# Replacements in a minibinder against a Nudix hydrolase domain-containing protein

The binder covers a surface of the target, a Nudix hydrolase domain-containing protein, where strands bearing aromatic and aliphatic side chains meet loops with several charged residues.

Target sequence: MRKSGFKPKLGQVDYTGIRWAPVINCVVKHKDKILIVKRSEKMKLYPNYWNGISGFLDDEKSLEEKVKDELKEEAGIAPEDIISIRVGQIFDEEAPKYNKTWIVHPVLVEVKTNKVKLDSEAQKYQWVGLKEARNFELLPGFGKVLDALFPGASEEGGTC

Starting 69-residue minibinder: NFRMSEEADETLARLVTLAYVKGPKANIDGYIDAIEKLSDEELEYNLRMFRGPNKRLYDSLLRIYEARQ

A model of the two together, with the target as the first chain:
């Protein structure tokens, strides 16, 4: 039945040059503060913007495994320090300057520690209040990530 | 020389999303029309991607592929 030349293999998707890409954006929370990181000026995508801990969804890991790997690699947060993981409303974000449409997976990650060790992809970090975060130059779409994870933070009626 | 269409790229990204969110029980029922539009080469790429723990998703893709052969 199957053609003799078909040999499927496990692998990772390389989204270079591909319009559509699913991404995770982890908002790490310790007590009443969230972690924001300033992207390196050398990044090809969104240099110098403030963001959560993000990465491509490019393999067959579970969401939990992906979150653990990203936090350990990018923030130095051990899996043992994770209290909870919650997925927010997934949304599409258009980024025409990069010829991308992101399928954004917001994730809230509550952690036991505020000790952070950044890798080379970020230049600095700050623990901030949820409202305070909006005063930073946020990566386009990160505000929507915060809205998806903290919908009750909006004021009721009349103010919108 | 192989290159996926933009529609095939979107379908792959949506299936990756489905696999991450639903895990081993992911099923392709909501994506049948998009998958039916994939070329044989595009569907083969998806089969290579989803061979691991996403058995239900993989088996569904495989049945569609084998039906074409």
């Amino acid at each position: 039945m199957r053609k003799s030349g078909f040999k499927p293999k496990l692998g990772q998707v390389d989204y270079t040059g591909i319009r559509w890409a699913p991404v995770i954006n982890c908002v790490v929370k310790h007590k009443d503060k969230i972690l924001i990181v300033k992207r390196s000026e050398k990044m090809k995508l969104y240099p110098n913007y403030w963001n959560g801990i993000s990465g491509f969804l490019d393999d067959e890991k579970s969401l939990e495994e992906k979150v653990k790997d990203e936090l350990k690699e990018e923030a130095g947060i051990a899996p043992e320090d994770i209290i909870s993981i919650r997925v927010g409303q997934i949304f599409d974000e258009e980024a025409p300057k990069y010829n991308k449409t992101w399928i954004v997976h917001p994730v809230l990650v509550e952690v036991k520690t505020n000790k952070v060790k950044l890798d080379s992809e970020a230049q600095k970090y700050q623990w901030v209040g949820l409202k305070e975060a909006r005063n930073f130059e946020l990566l386009p779409g990160f505000g929507k990530v915060l809205d998806a994870l903290f919908p009750g933070a909006s004021e009721e009626g009349g103010t919108c | 020389n192989f290159r996926m269409s933009e529609e095939a790229d979107e379908t792959l990204a949506r299936l990756v999303t489905l696999a991450y969110v639903k895990g081993p029980k992911a099923n392709i029922d909501g994506y049948i029309d998009a998958i039916e539009k994939l070329s044989d080469e595009e569907l083969e790429y998806n089969l290579r991607m989803f061979r691991g723990p996403n058995k239900r998703l993989y088996d569904s893709l495989l049945r569609i592929y084998e039906a074409r052969q």

Binder helix 1 lies across target W20, P22, I103 and H105, while helix 3 meets the target's N-terminal region and the loop around E60. All structures and changes in binding come from computation, not experiment. Each candidate is made from, and compared with, the working design, the best so far.

## T17Q + E66D

This candidate scores far below the working design and cannot be placed reliably on the target. Binder T17 originally rests against and hydrogen-bonds to target H105, whereas E66, in helix 4, has no steady partner. T17Q is thus the likelier cause, although neither replacement is tested alone.

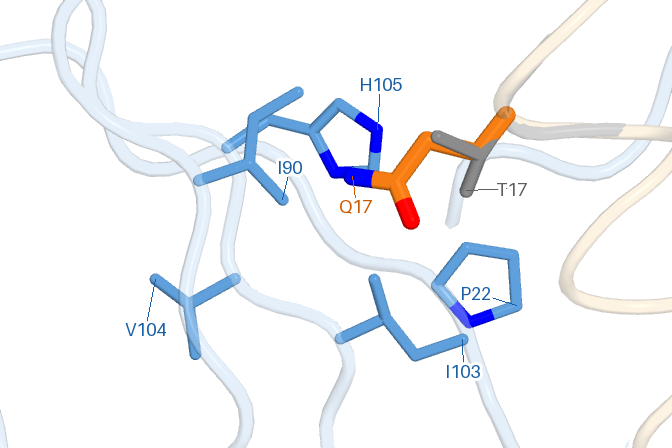
T17Q overlaid on the earlier pose near target I103 and H105, with the old side chain gray, the new one orange and target residues blue. Here and below, any dashes link polar atoms that lie close in one sampled model; the text goes by what most predictions agree on, which may be fewer bonds.

## A13I + Y20K

The pair underperforms greatly in silico, yielding no dependable complex. Binder A13 sits against target W20 and P22, where isoleucine may be too bulky. Binder Y20, which spreads over the target from L57 to K66, changes too, so the cause is unresolved.

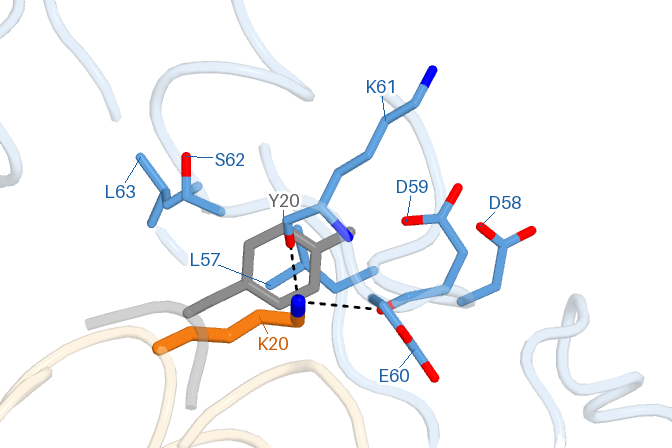
Y20K beside target L57, D59, K61 and L63.

## A13G + Y20K

These replacements are expected to hurt severely, and the binder's placement becomes uncertain. Glycine removes the methyl group facing target W20 and P22 and may loosen helix 1, but its effect is entangled with that of Y20K.

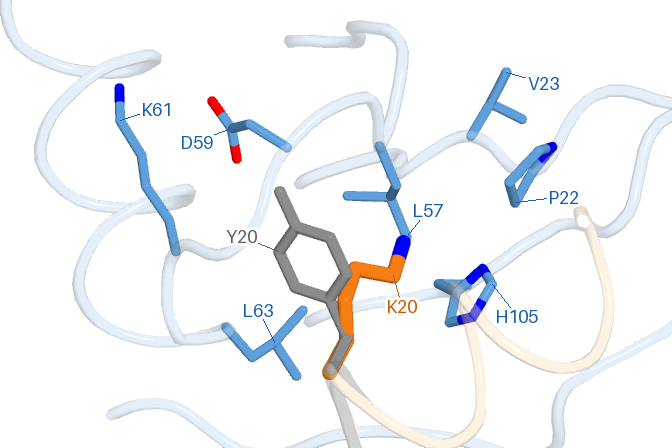
Y20K superimposed on the earlier pose, near target P22, L57, D59 and L63.

## E10R

E10R scores far below the working design. Binder E10 lies against target W20, and the arginine variant has no reliable pose. Reversing the charge may create repulsion with binder R14 or target R19.

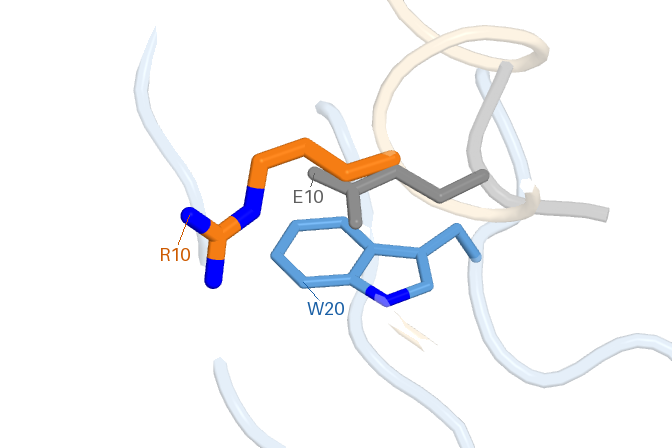
E10R next to target W20.

## Y20D

In silico, Y20D underperforms by a wide margin. The tyrosine covers target L57 and L63 and hydrogen-bonds to D59; with aspartate, no convincing complex forms. A short acid probably loses that coverage and is repelled by the acidic loop.

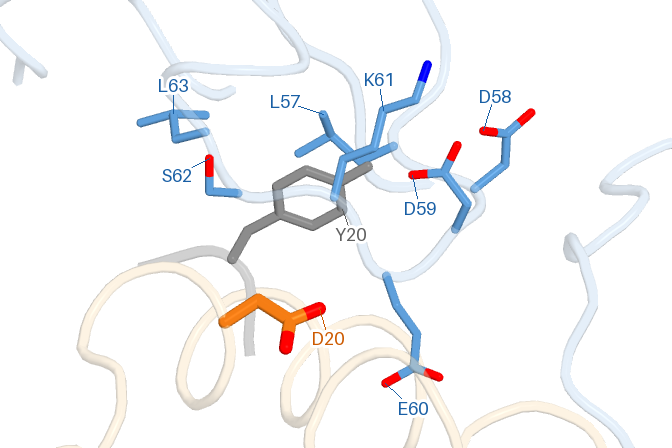
Y20D overlaid on the earlier pose beside target residues L57 to L63.

## D9Q + M49V

This candidate scores far above the working design, and both replacements are carried forward. Binder Q9 keeps the contact with target I18, adds W20 and hydrogen-bonds to the R19 backbone, plausibly through its longer reach. In helix 3, V49 retains target V13 but gives up D59, while neighboring R48 gains target L10 and a backbone hydrogen bond with G11. Either replacement could carry the benefit.

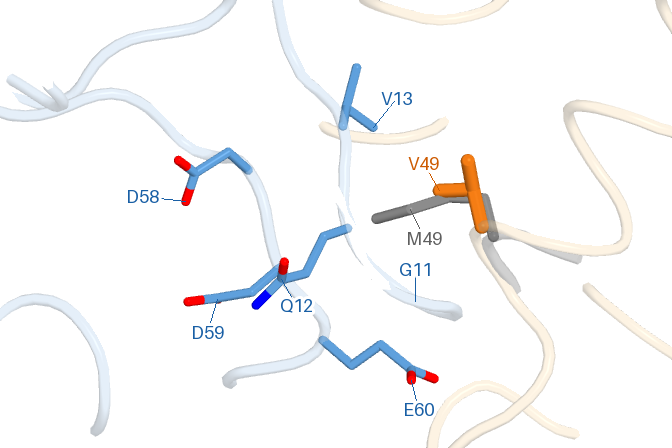
M49V among target G11, V13, D59 and E60.

## V49R

V49R is expected to hurt considerably. Arginine still touches target V13, but binder R48 trades target L10 for P8, and binder G52 and P53 lose target E60. The long, charged side chain seems to disturb how helix 3 sits.

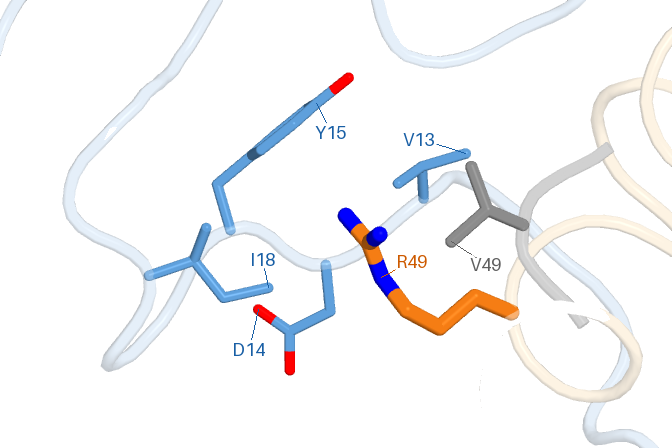
V49R near target V13, D14 and I18, with the old binder overlaid on the new pose.

## Y20K

Alone, Y20K outperforms the working design in silico and is kept. Lysine covers less of the target than tyrosine, yet its aliphatic stem retains L57 and L63, and it hydrogen-bonds to the D59 and K61 backbones. A positive charge plausibly suits this acidic loop. The result points to the A13 replacements as the problem in the earlier pairs, although the background has since changed.

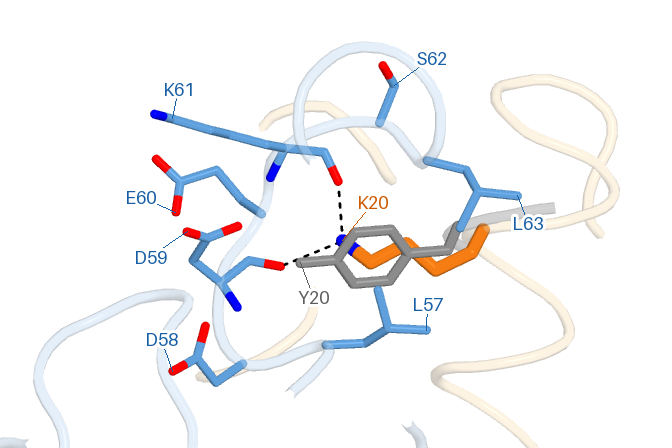
Y20K alongside target L57, D59, K61 and L63.

## R14V

With R14V, the candidate scores far below the working design. Binder R14 forms a salt bridge with target D92 and leans on I103; valine loses the bridge and only grazes I103. Both charge and length appear to matter.

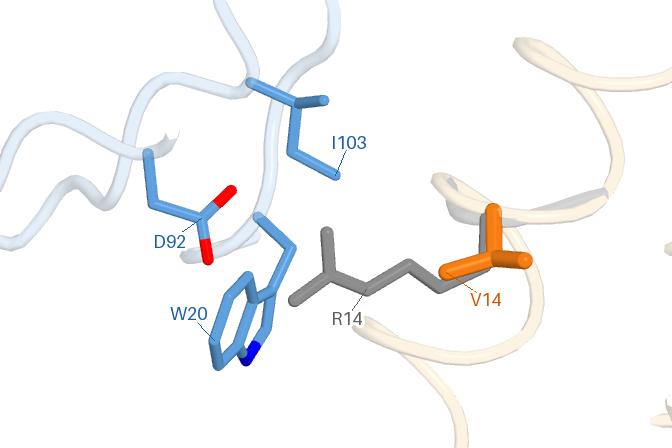
R14V facing target W20, D92 and I103.

## Q9V + K20Q

Together these are expected to hurt greatly, and no trustworthy pose emerges. Valine cannot reproduce the glutamine's hydrogen bond to the target R19 backbone, and K20Q removes the positive charge near target D59. Either loss may contribute.

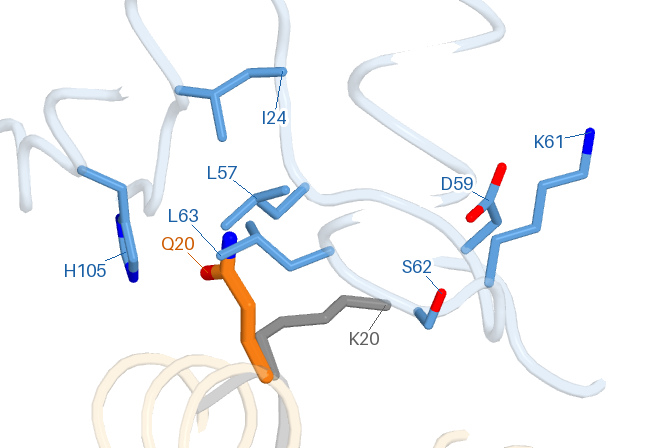
K20Q superimposed on the earlier pose, near target L57, D59, K61 and L63.

## M4I + Y45R

This pair underperforms heavily in silico. Binder loop residue 4 loses a faint contact with target I18, and residue 45 in helix 3 exchanges packing against target P8 for a hydrogen bond to the D14 backbone. The binder shifts and R48 loses its backbone bond with target G11, which may outweigh the new contacts.

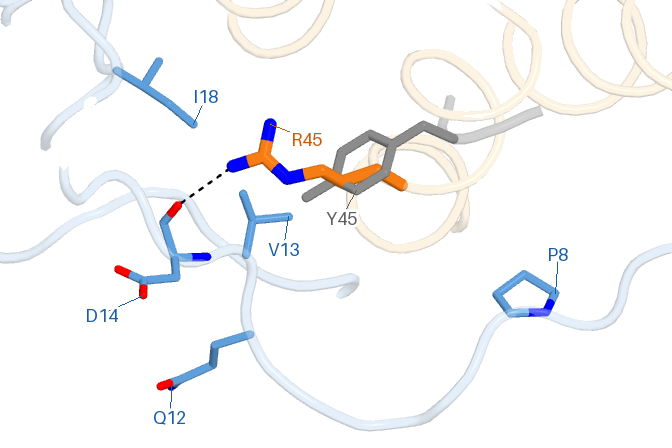
Y45R near target P8, V13 and D14.

## Q9K + R14E

The candidate scores far below the working design, with no well-defined placement. R14E puts an acid where arginine pairs with target D92, suggesting repulsion, while Q9K may also disrupt contacts with target I18, R19 and W20.

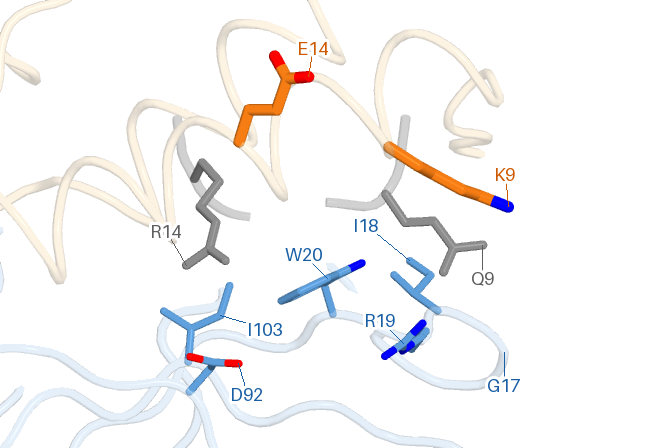
Q9K + R14E with target I18, R19, W20, D92 and I103.

## Y45Q + R48E

These helix 3 replacements are expected to hurt substantially. Binder Q45 loses target P8, and E48 gives up both target L10 and the backbone bond with G11. The pose shifts, perhaps partly because the new acid lies near target E60.

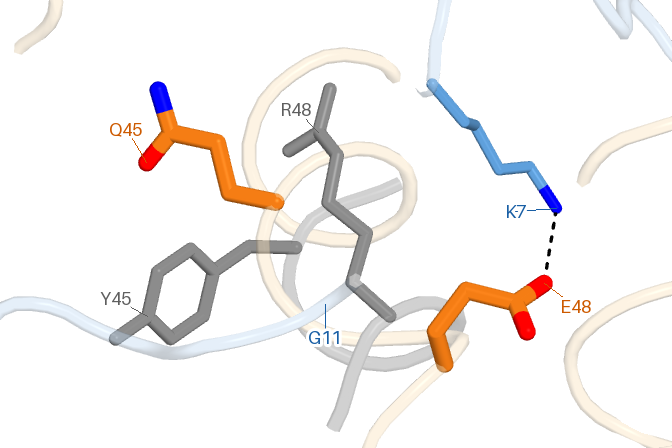
Y45Q + R48E near target K7 and G11, with the old binder overlaid on the new pose.

## E10I + R48Y

In silico, this combination underperforms sharply. Binder I10 still meets target W20, but Y48 only skims target P8, L10 and G11, without the backbone bond. The contacts implicate position 48, though a cost from E10I cannot be excluded.

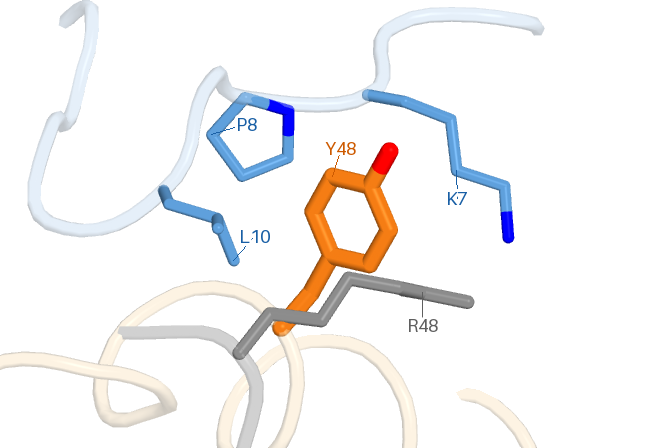
R48Y beside target K7, P8 and L10.

## R51K + P53M

The two replacements are expected to help and enter the working design. Binder K51 rests on target L10 as arginine does, while M53 keeps target E60 and adds G11. Methionine's greater reach is a plausible reason, but its contribution is not isolated.

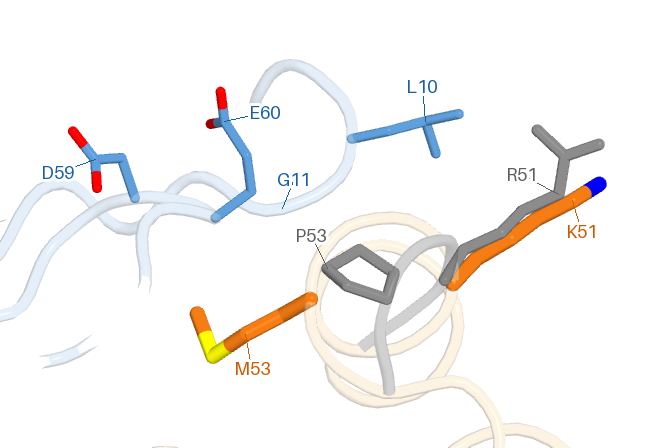
R51K + P53M near target L10, G11 and E60, with the old binder overlaid on the new pose.

## E6D + Y45Q

This candidate scores about level with the working design and is not adopted. Binder D6 preserves the salt bridge with target R19, and Q45 loses only glancing contacts with target V13 and D14. This tolerance suggests that R48E drives the earlier loss with Y45Q + R48E.

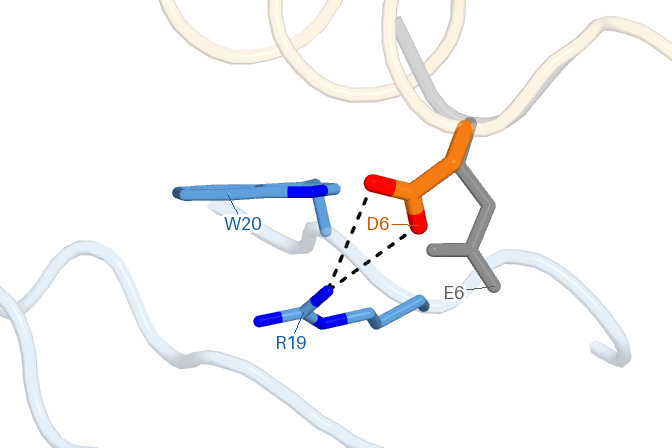
E6D next to target R19 and W20.

## Q9N + K51R

The pair scores below the working design. Binder residue 51 touches target L10 either way, whereas N9 keeps target I18 but loses W20 and the R19 backbone bond. Asparagine may be one methylene too short, although the reversion at 51 could also contribute.

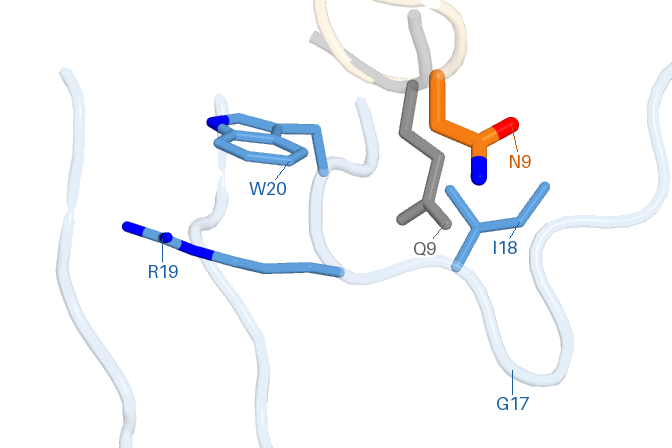
Q9N beside target I18, R19 and W20.

## Q9F + Y45L

These replacements underperform in silico. Binder F9 contacts target F6 and I18, and L45 contacts target F6 and P8. The added nonpolar packing apparently fails to offset the loss of position 9's contact with target W20 and its bond to the R19 backbone.

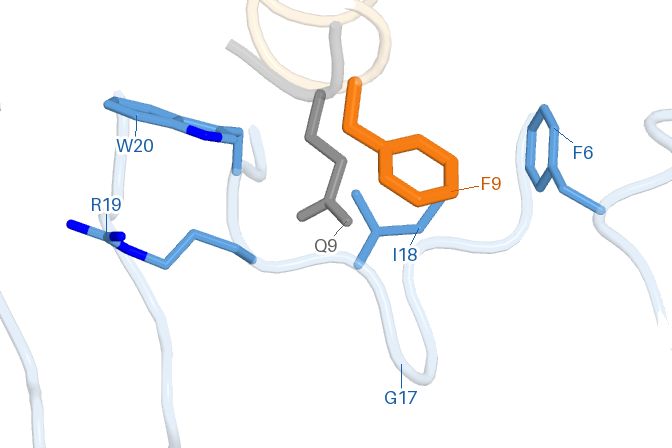
Q9F among target F6, I18, R19 and W20.

## F2H

F2H is expected to make little difference and is not retained. Neither side chain at this binder loop position makes steady contact with the target.

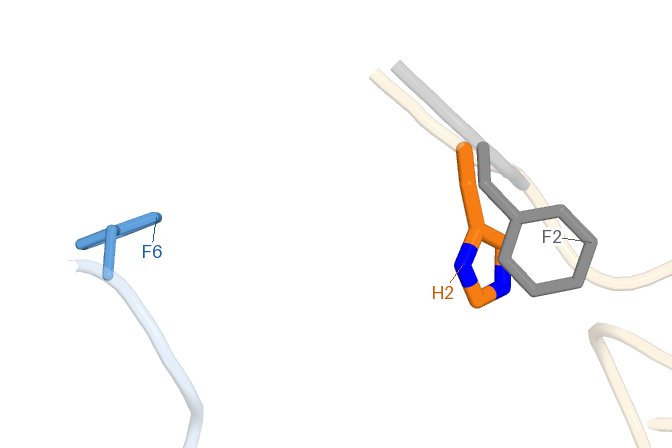
F2H with target F6.

## The final design and what the target favors

The best design overall carries D9Q + Y20K + M49V + R51K + P53M. It scores far above the start, and its interface is predicted with confidence.

Final sequence: NFRMSEEAQETLARLVTLAKVKGPKANIDGYIDAIEKLSDEELEYNLRVFKGMNKRLYDSLLRIYEARQ

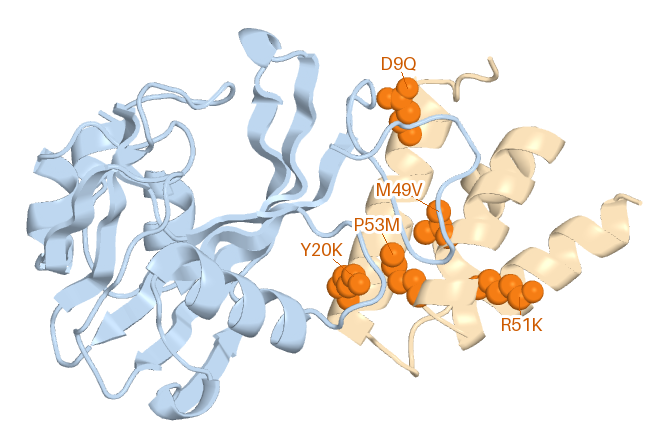
The whole final complex, with the target pale blue, the binder pale orange and side chains that differ from the start as orange spheres.

Along binder helix 1, the predictions favor glutamine at 9 to reach the target R19 backbone, arginine at 14 to pair with target D92, and lysine at 20 to lie over target L57 and L63 while bonding to the loop backbone. Either acid serves at 6, opposite target R19. Glutamate is preferred to arginine at 10, beside target W20. Paired replacements suggest keeping a small alanine at 13 against target W20 and P22, and threonine at 17 for target H105.

Along helix 3, the predictions favor a close fit to target L10, G11 and V13, with binder R48 and a compact V49 bonding to the G11 backbone, supported by binder K51 and M53. Most of this evidence comes from pairs. The clearest choices to avoid, each tested alone, are arginine at 10 or 49, valine at 14 and aspartate at 20.